# Fitting an antibody to the molybdopterin synthase sulfur carrier subunit

A phenylalanine ring sits on a strand near the start of our target, the molybdopterin synthase sulfur carrier subunit. Around it lies a mix of oily and polar side chains, which we explore with a series of antibody Fv mutants. Every structure and every effect on binding described here is computed, not measured.

Target sequence: MAVEILYFAWVRQKVGKGAERIALPPGATDIAGLMAHLAAQSPGHAEAFAHGKQIRAAVNQEFVAPGHPVKDGDEVAFFPPVTGG

Starting design: VH: QITLKESGPTLVKPTQTLTLTCSFSGFSLSTSGMGLGWIRQPPGKALEWLALINAKDSKTHTTSLKTRLTISKDTSKNQVVLTMTNMDPVDTATYYCARHVITSSYPGAIFDIWGQGTTVTVSS VL: ELVLTQPPSVSAAPGQKVTISCSGSSSKTRSYAISWYQQLPGTAPKLLIYDNNERPSGIPDRFSGSKSGTSATLGITGLQTGDEADYYCGTGDYLSGESVFGGGTELTVL

Co-folded model of the target and the binder:
């Protein structure tokens, strides 16, 4: 299973890259599990995802909750909440 | 070097279907965050965004023309095709294709590279 | 529906400064990044400013952008006759896939 990750704004700054492609372990089947897996990848990832409540997610361009499933070929974007929304 | 070029008929009769092709080179439409859009400009008037297709095959159309527009891509040919049905003289415009890329602020995107445009006249 | 409103025209003398405004019709504009496009007579639009205030490579620093709330501003200093063009603000949302352009502003250099 592989997913495309896009990072925006301060999440991008802390992670240190705008995009990456990753393989998920079998146990990381939703956004919450994906975020936990990403948090372990580097100090930058850990710093970004320590603020997990301040991170919104979208799967294939649709806003999702942390329980939303992630599957092979998905594109997942992580970004801070917008002030108007 | 990145290039985009629009091609298709320059004259279409009312009620006919317009098919425009954007041929591009120098980038891949398979790259996540990458897309290609169509924008038109009637003579002497403002730019009007029409449609977008991205690397994940997500397709979006301007609401007012949604039922008349179809967008598709052929990544093996480096082409994107726009089809617009039931053409009318008010659809006379220059039609541009442009590369759509994500930016670093908010999940924003821009049209960073444009084709030269192709002028389509709708007349009997 | 989001509408971006621009003045229809502005003018200034060579060497002077001009600003072009872009006002969004929705509070969502606070969150969106504004871009600016230059369209010289008879040519395709060209990206001038993105992410409110960033210049692509090759755009001189006499072009600047700013944004406050739902309003954005393009600034041009040291006006040259070659700056006579139509200027469009725009915004795009990668998630929705939707894009909006302003009505355009015709700059005349007198």
């Amino acid at each position: 299973m592989a997913v495309e990750i896009l990072y925006f704004a301060w999440v991008r700054q802390k992670v240190g890259k705008g995009a990456e492609r990753i393989a998920l372990p079998p146990g990381a089947t939703d956004i919450a599990g994906l975020m936990a897996h990403l948090a372990a990848q580097s100090p930058g990832h850990a710093e970004a995802f320590a603020h997990g409540k301040q991170i919104r997610a979208a799967v294939n361009q649709e806003f999702v909750a942390p329980g939303h499933p992630v599957k092979d070929g998905d594109e997942v974007a992580f970004f801070p909440p917008v002030t108007g929304g | 070097q990145i290039t985009l070029k629009e091609s298709g008929p320059t004259l279409v009769k009312p009620t006919q279907t317009l098919t425009l092709t954007c041929s591009f080179s120098g980038f891949s439409l398979s790259t996540s965050g990458m897309g290609l859009g169509w924008i038109r400009q009637p003579p002497g008037k403002a730019l009007e965004w029409l449609a977008l297709i991205n690397a994940k095959d997500s397709k979006t159309h301007t609401t007012s023309l949604k039922t008349r527009l179809t967008i598709s891509k052929d990544t093996s040919k480096n082409q994107v095709v726009l089809t617009m049905t039931n053409m009318d003289p008010v659809d006379t415009a220059t039609y541009y294709c442009a590369r759509h890329v994500i930016t670093s602020s908010y999940p924003g995107a821009i049209f960073d590279i444009w084709g030269q445009g192709t002028t389509v006249t709708v007349s009997s | 529906e989001l509408v971006l409103t621009q003045p229809p025209s502005v003018s200034a003398a060579p060497g002077q400064k001009v600003t072009i405004s872009c006002s969004g019709s929705s509070s969502k504009t606070r969150s969106y990044a504004i871009s600016w496009y230059q369209q010289l007579p008879g040519t395709a639009p060209k990206l001038l400013i993105y992410d409110n205030n960033e210049r692509p490579s090759g755009i001189p620093d006499r072009f600047s952008g700013s944004k406050s709330g739902t309003s954005a501003t393009l600034g041009i200093t040291g006006l040259q006759t070659g700056d006579e063009a139509d200027y469009y603000c725009g915004t795009g949302d990668y998630l929705s896939g939707e894009s909006v352009f302003g009505g355009g502003t015709e700059l005349t250099v007198l």

Antibody residues are marked heavy or light and numbered sequentially along each chain, while unmarked residues belong to the target. Each mutant is built from the best design so far and compared with it, and its substitutions carry forward only if it scores higher.

## 1. Heavy S32I

Heavy S32I scores level with the starting design. In CDR-H1, the serine rests against E4 and hydrogen-bonds to E75. Isoleucine gives up that bond but touches E4, L6 and E75, so the added packing may offset the loss.

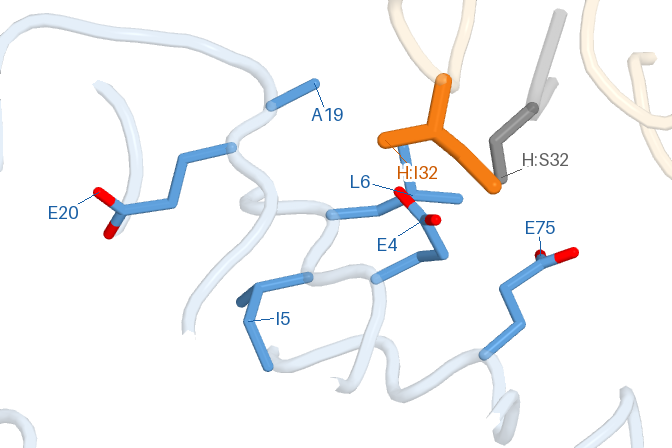
Heavy S32I, with the old side chain in gray, the new one in orange, and target residues including E4, L6 and E75 in blue. The close-ups each come from a single predicted structure, whose polar contacts are dashed; the text goes by what most predictions agree on, which may be fewer bonds.

## 2. Heavy P107M

Heavy P107M is predicted to be helpful and gives us a new best design so far. The CDR-H3 proline lies against F8 and F79, whereas methionine keeps only F79. Meanwhile, light Y94 gains contact with F8 and A77, suggesting that the benefit comes from how the neighboring residues settle.

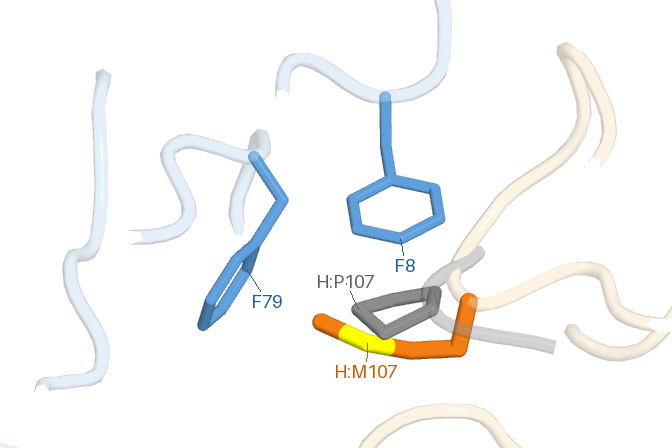
Heavy P107M beside the target's F8 and F79.

## 3. Heavy S32N + heavy M107Q

Heavy S32N + heavy M107Q scores below the best design so far. The serine meets E4 and E75 and the methionine meets F79, but the mutant cannot be placed reliably on the target. Its contacts are therefore unknown, and this result alone cannot assign the blame.

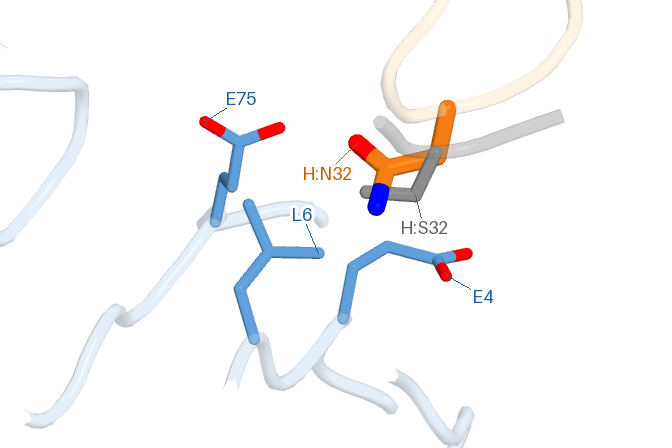
Heavy S32N near E4, L6 and E75.

## 4. Heavy I102T

Heavy I102T is predicted to be harmless, though no improvement. Isoleucine spans L6 and F8 from CDR-H3, while the smaller, more polar threonine reaches only F8. The L6 contact appears dispensable at this position.

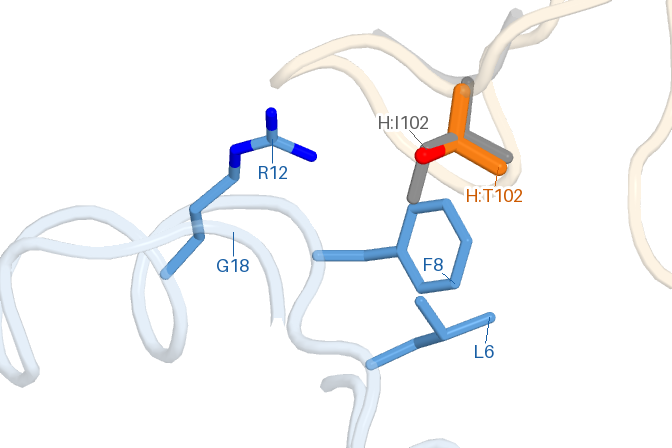
Heavy I102T with L6, F8 and R12.

## 5. Heavy S32H + heavy K56Y + heavy T103Q + light G97Q

Together, heavy S32H + heavy K56Y + heavy T103Q + light G97Q are predicted to be harmful. Beforehand, heavy S32 and heavy K56 both meet E75, and the lysine also hydrogen-bonds to the G73 backbone. The heavy T103 backbone bonds to R12, and light G97 grazes Q61. Bulkier side chains might crowd these spots, but there is no dependable model of the complex to check.

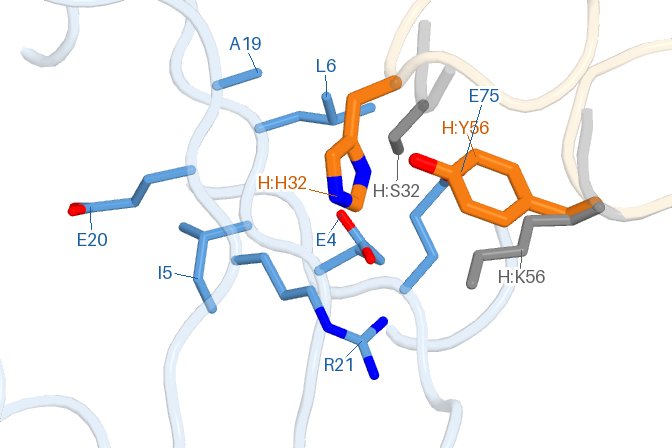
Heavy S32H + heavy K56Y, overlaid on the earlier design's pose, near E4, L6 and E75.

## 6. Heavy L36V + heavy I102L + heavy T103A + heavy Y106L

Heavy L36V + heavy I102L + heavy T103A + heavy Y106L scores far above the best design so far, and all four substitutions carry forward.

The most visible change is at heavy 106, where tyrosine leans on V82 in the target's tail but leucine lies against F8 and F79. A branched, oily side chain is a natural partner for those rings, and heavy M107 now leaves F79. Heavy L102 keeps the contacts with L6 and F8. Heavy A103 loses the backbone bond to R12 and only brushes F8 and R12, while heavy 36 has no lasting target contact before or after. Better coverage of the rings is a plausible explanation, but no single substitution can take the credit.

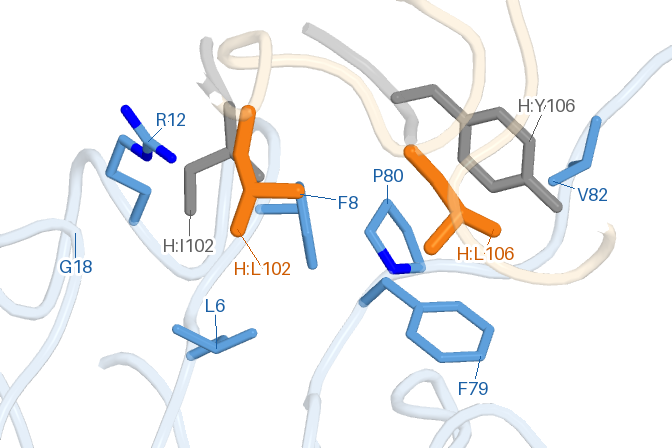
Heavy Y106L + heavy I102L among L6, F8, F79 and V82.

## 7. Heavy S105D

Heavy S105D makes little predicted difference. Serine skims F8, and aspartate skims F8 and A9. This CDR-H3 side chain seems peripheral enough to carry a charge without consequence.

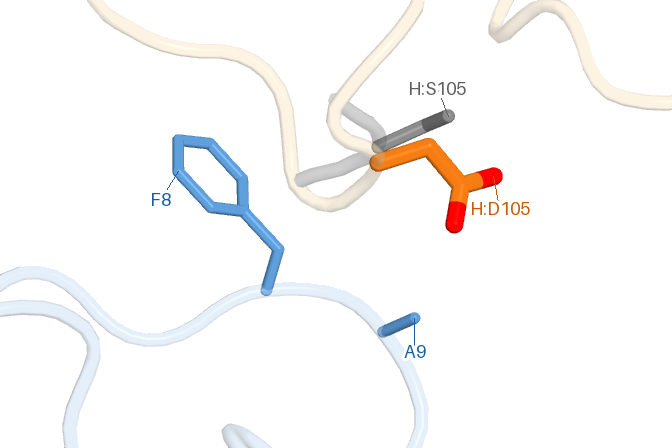
Heavy S105D next to F8 and A9.

## 8. Heavy S104Q + heavy L106R + light S27N + light S31M

The mutant heavy S104Q + heavy L106R + light S27N + light S31M scores far below the best design so far. In the parent, heavy S104 and light S31 hydrogen-bond to the backbones of A9 and T83 respectively, heavy L106 covers F8 and F79, and light S27 has no consistent contact. Putting charged arginine against that oily patch could be costly. This remains a guess, since the substitutions come together and the mutant's placement is uncertain.

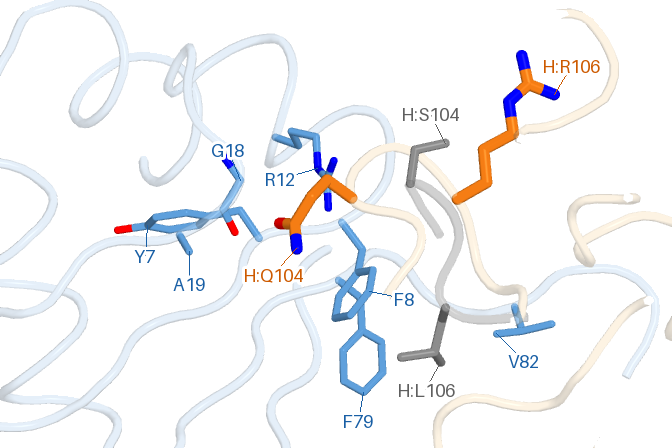
Heavy L106R + heavy S104Q, overlaid on the earlier design's pose, near F8, R12 and F79.

## 9. Heavy M107Q

On its own, heavy M107Q is predicted to be harmless. Methionine now rests on V82, and glutamine, of similar length, does the same. This casts suspicion on heavy S32N in mutant 3, although heavy 107 faces F79 in that mutant's parent and may have different needs there.

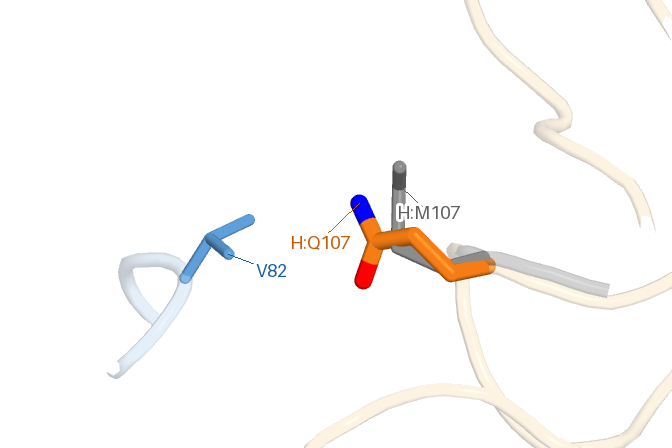
Heavy M107Q beside V82.

## 10. Heavy S32I + heavy A103T

Heavy S32I + heavy A103T scores above the best design so far and takes its place. Isoleucine gives up the hydrogen bond to E75 and extends its packing from E4 to L6, A19 and E20. The restored threonine recovers the backbone bond to R12, and heavy K56 gains a salt bridge with E4.

Heavy S32I alone is neutral in mutant 1, so the gain could reflect the threonine, the isoleucine's different fit here, or both.

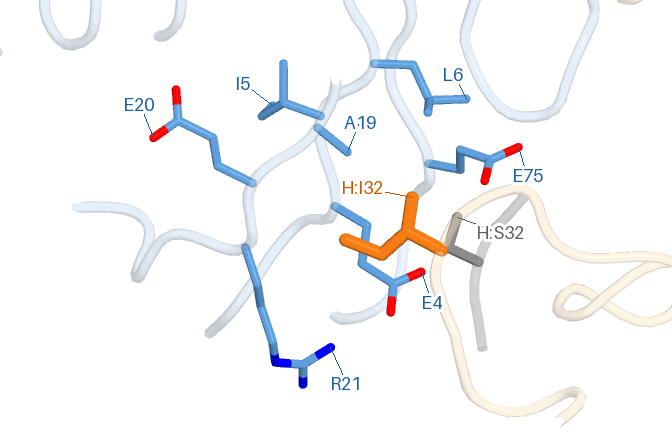
Heavy S32I with E4, L6, A19 and E20.

## 11. Light S31L

Light S31L is predicted to be neutral. The CDR-L1 serine now only grazes the tail from V82 to G85, while leucine settles against V82 and T83. Chain ends are often mobile, which may be why closer contact earns nothing.

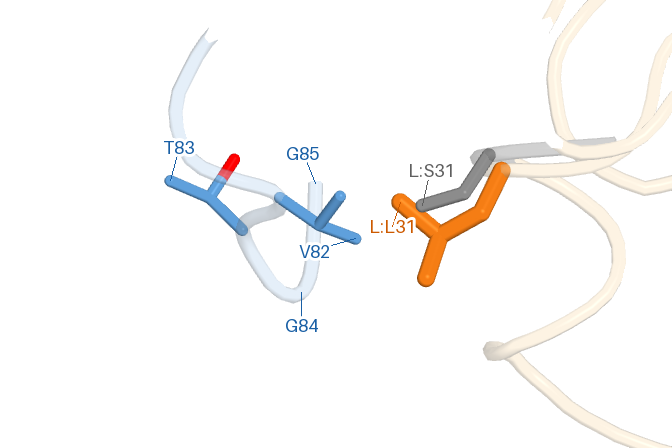
Light S31L along the tail from V82 to G85.

## 12. Heavy S104G

Heavy S104G is predicted to be harmful. The main-chain hydrogen bond with A9 survives, but heavy M107 loses touch with V82. Glycine allows more backbone conformations, so it may loosen CDR-H3 and disturb contacts farther along the loop.

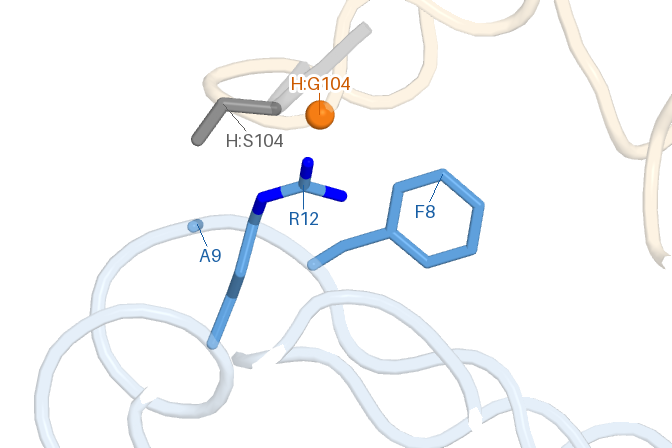
Heavy S104G near F8, A9 and R12.

## 13. Heavy L102F + light Y94F

With heavy L102F + light Y94F, the antibody scores far below the best design so far. Heavy F102 still meets L6 and F8. Light F94 also keeps those partners and its backbone bond to Q61, but lacks the hydroxyl that bonds to E75 and no longer presses against Q61 or A77. Heavy I32 slips off A19 too. The missing hydroxyl, crowding by the new ring at heavy 102, or both could be responsible.

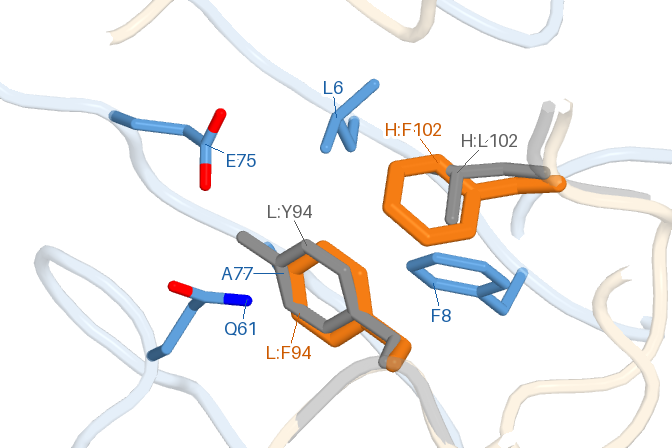
Light Y94F + heavy L102F among L6, F8, Q61, E75 and A77.

## 14. Light S31R

Light S31R scores on a par with the best design so far. Where serine only skims the tail, arginine lies along V82, T83 and G84, and light R30 picks up G85. As with leucine, more contact here brings no predicted reward.

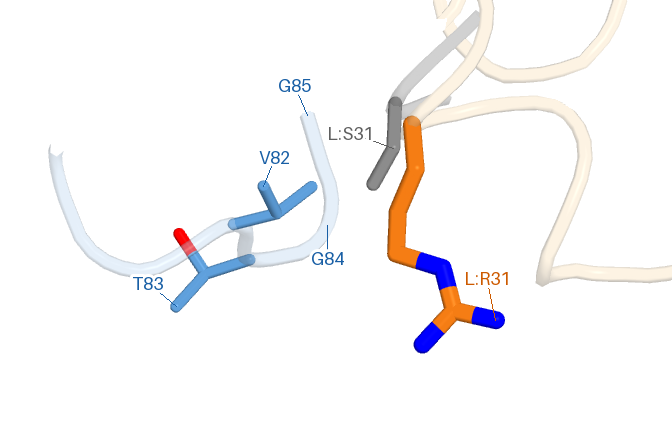
Light S31R beside V82, T83, G84 and G85.

## 15. Heavy N54S

Heavy N54S is predicted to be harmless. The CDR-H2 asparagine hydrogen-bonds to Q61, which the shorter serine hardly reaches. That bond may be expendable because other residues, including light Y94, also engage Q61.

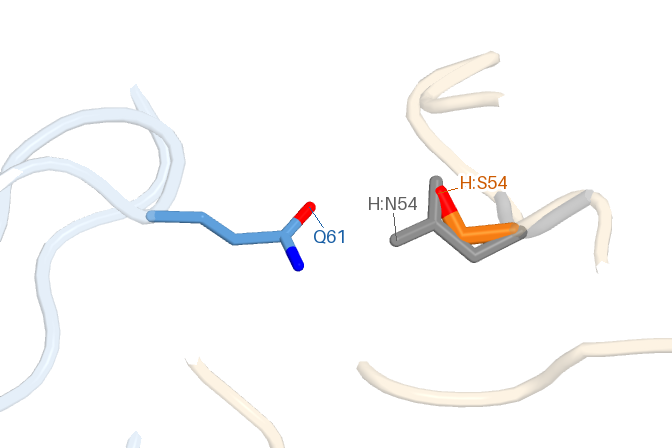
Heavy N54S next to Q61.

## 16. Heavy L106I + light S31D

Heavy L106I + light S31D leaves the prediction about where it is. Isoleucine covers F8 and F79 as leucine does. Aspartate moves in on V82 and T83, hydrogen-bonding to both the backbone and side chain of T83, and light Y94 adds packing against E75. The new bonds may merely replace ones made with water.

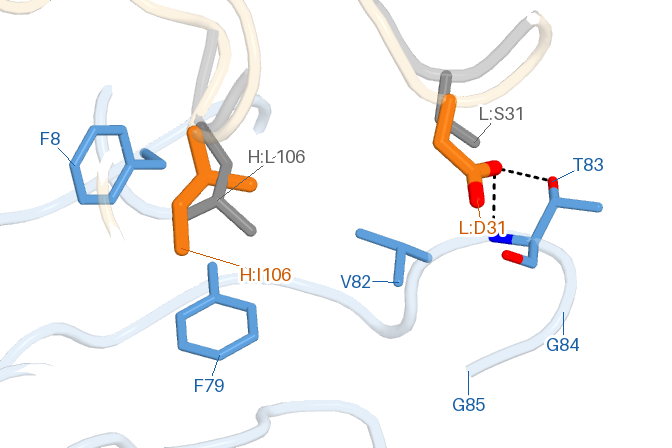
Light S31D + heavy L106I with F8, F79, V82 and T83.

## The best design overall

Mutant 10 is the best of the series and scores far above the start. It carries heavy S32I + heavy L36V + heavy I102L + heavy Y106L + heavy P107M, with heavy T103 restored and the light chain unchanged.

Final design: VH: QITLKESGPTLVKPTQTLTLTCSFSGFSLSTIGMGVGWIRQPPGKALEWLALINAKDSKTHTTSLKTRLTISKDTSKNQVVLTMTNMDPVDTATYYCARHVLTSSLMGAIFDIWGQGTTVTVSS VL: ELVLTQPPSVSAAPGQKVTISCSGSSSKTRSYAISWYQQLPGTAPKLLIYDNNERPSGIPDRFSGSKSGTSATLGITGLQTGDEADYYCGTGDYLSGESVFGGGTELTVL

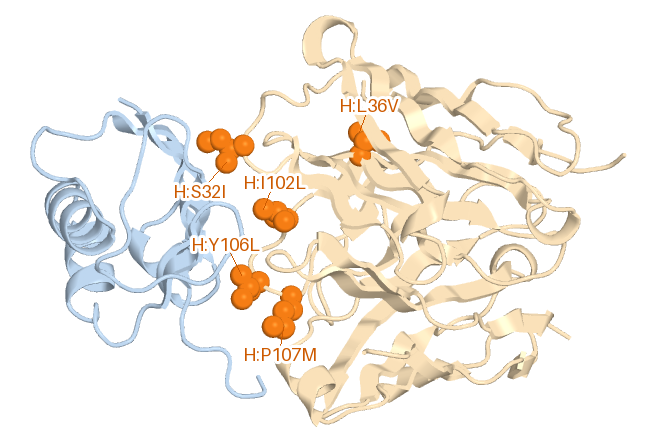
The final complex, with the target in pale blue, the antibody in pale orange, and side chains that differ from the start as orange spheres.

## What this target wants from a binder

The predictions favor medium-sized aliphatic side chains over L6, F8 and F79: leucine or isoleucine at heavy 106, and leucine at heavy 102, though threonine is tolerated there in an earlier design. Heavy I32 extends this cover toward A19 and E20. Tyrosine suits light 94, where its ring meets the oily patch and its hydroxyl reaches E75, while light L95 lies against Q61 and F63.

Around that core, the favored design pairs heavy K56 with E4 and uses the backbones of heavy T103 and heavy S104 to hold R12 and A9. Heavy 107 accepts methionine or glutamine once it faces V82. Heavy 54, heavy 105 and light 31 tolerate change, and extra contact with the tail offers no predicted gain.

The predictions argue against glycine at heavy 104. With less certainty, because the evidence comes from combined substitutions, they also disfavor arginine at heavy 106, phenylalanines at heavy 102 and light 94, asparagine or histidine at heavy 32, and tyrosine at heavy 56.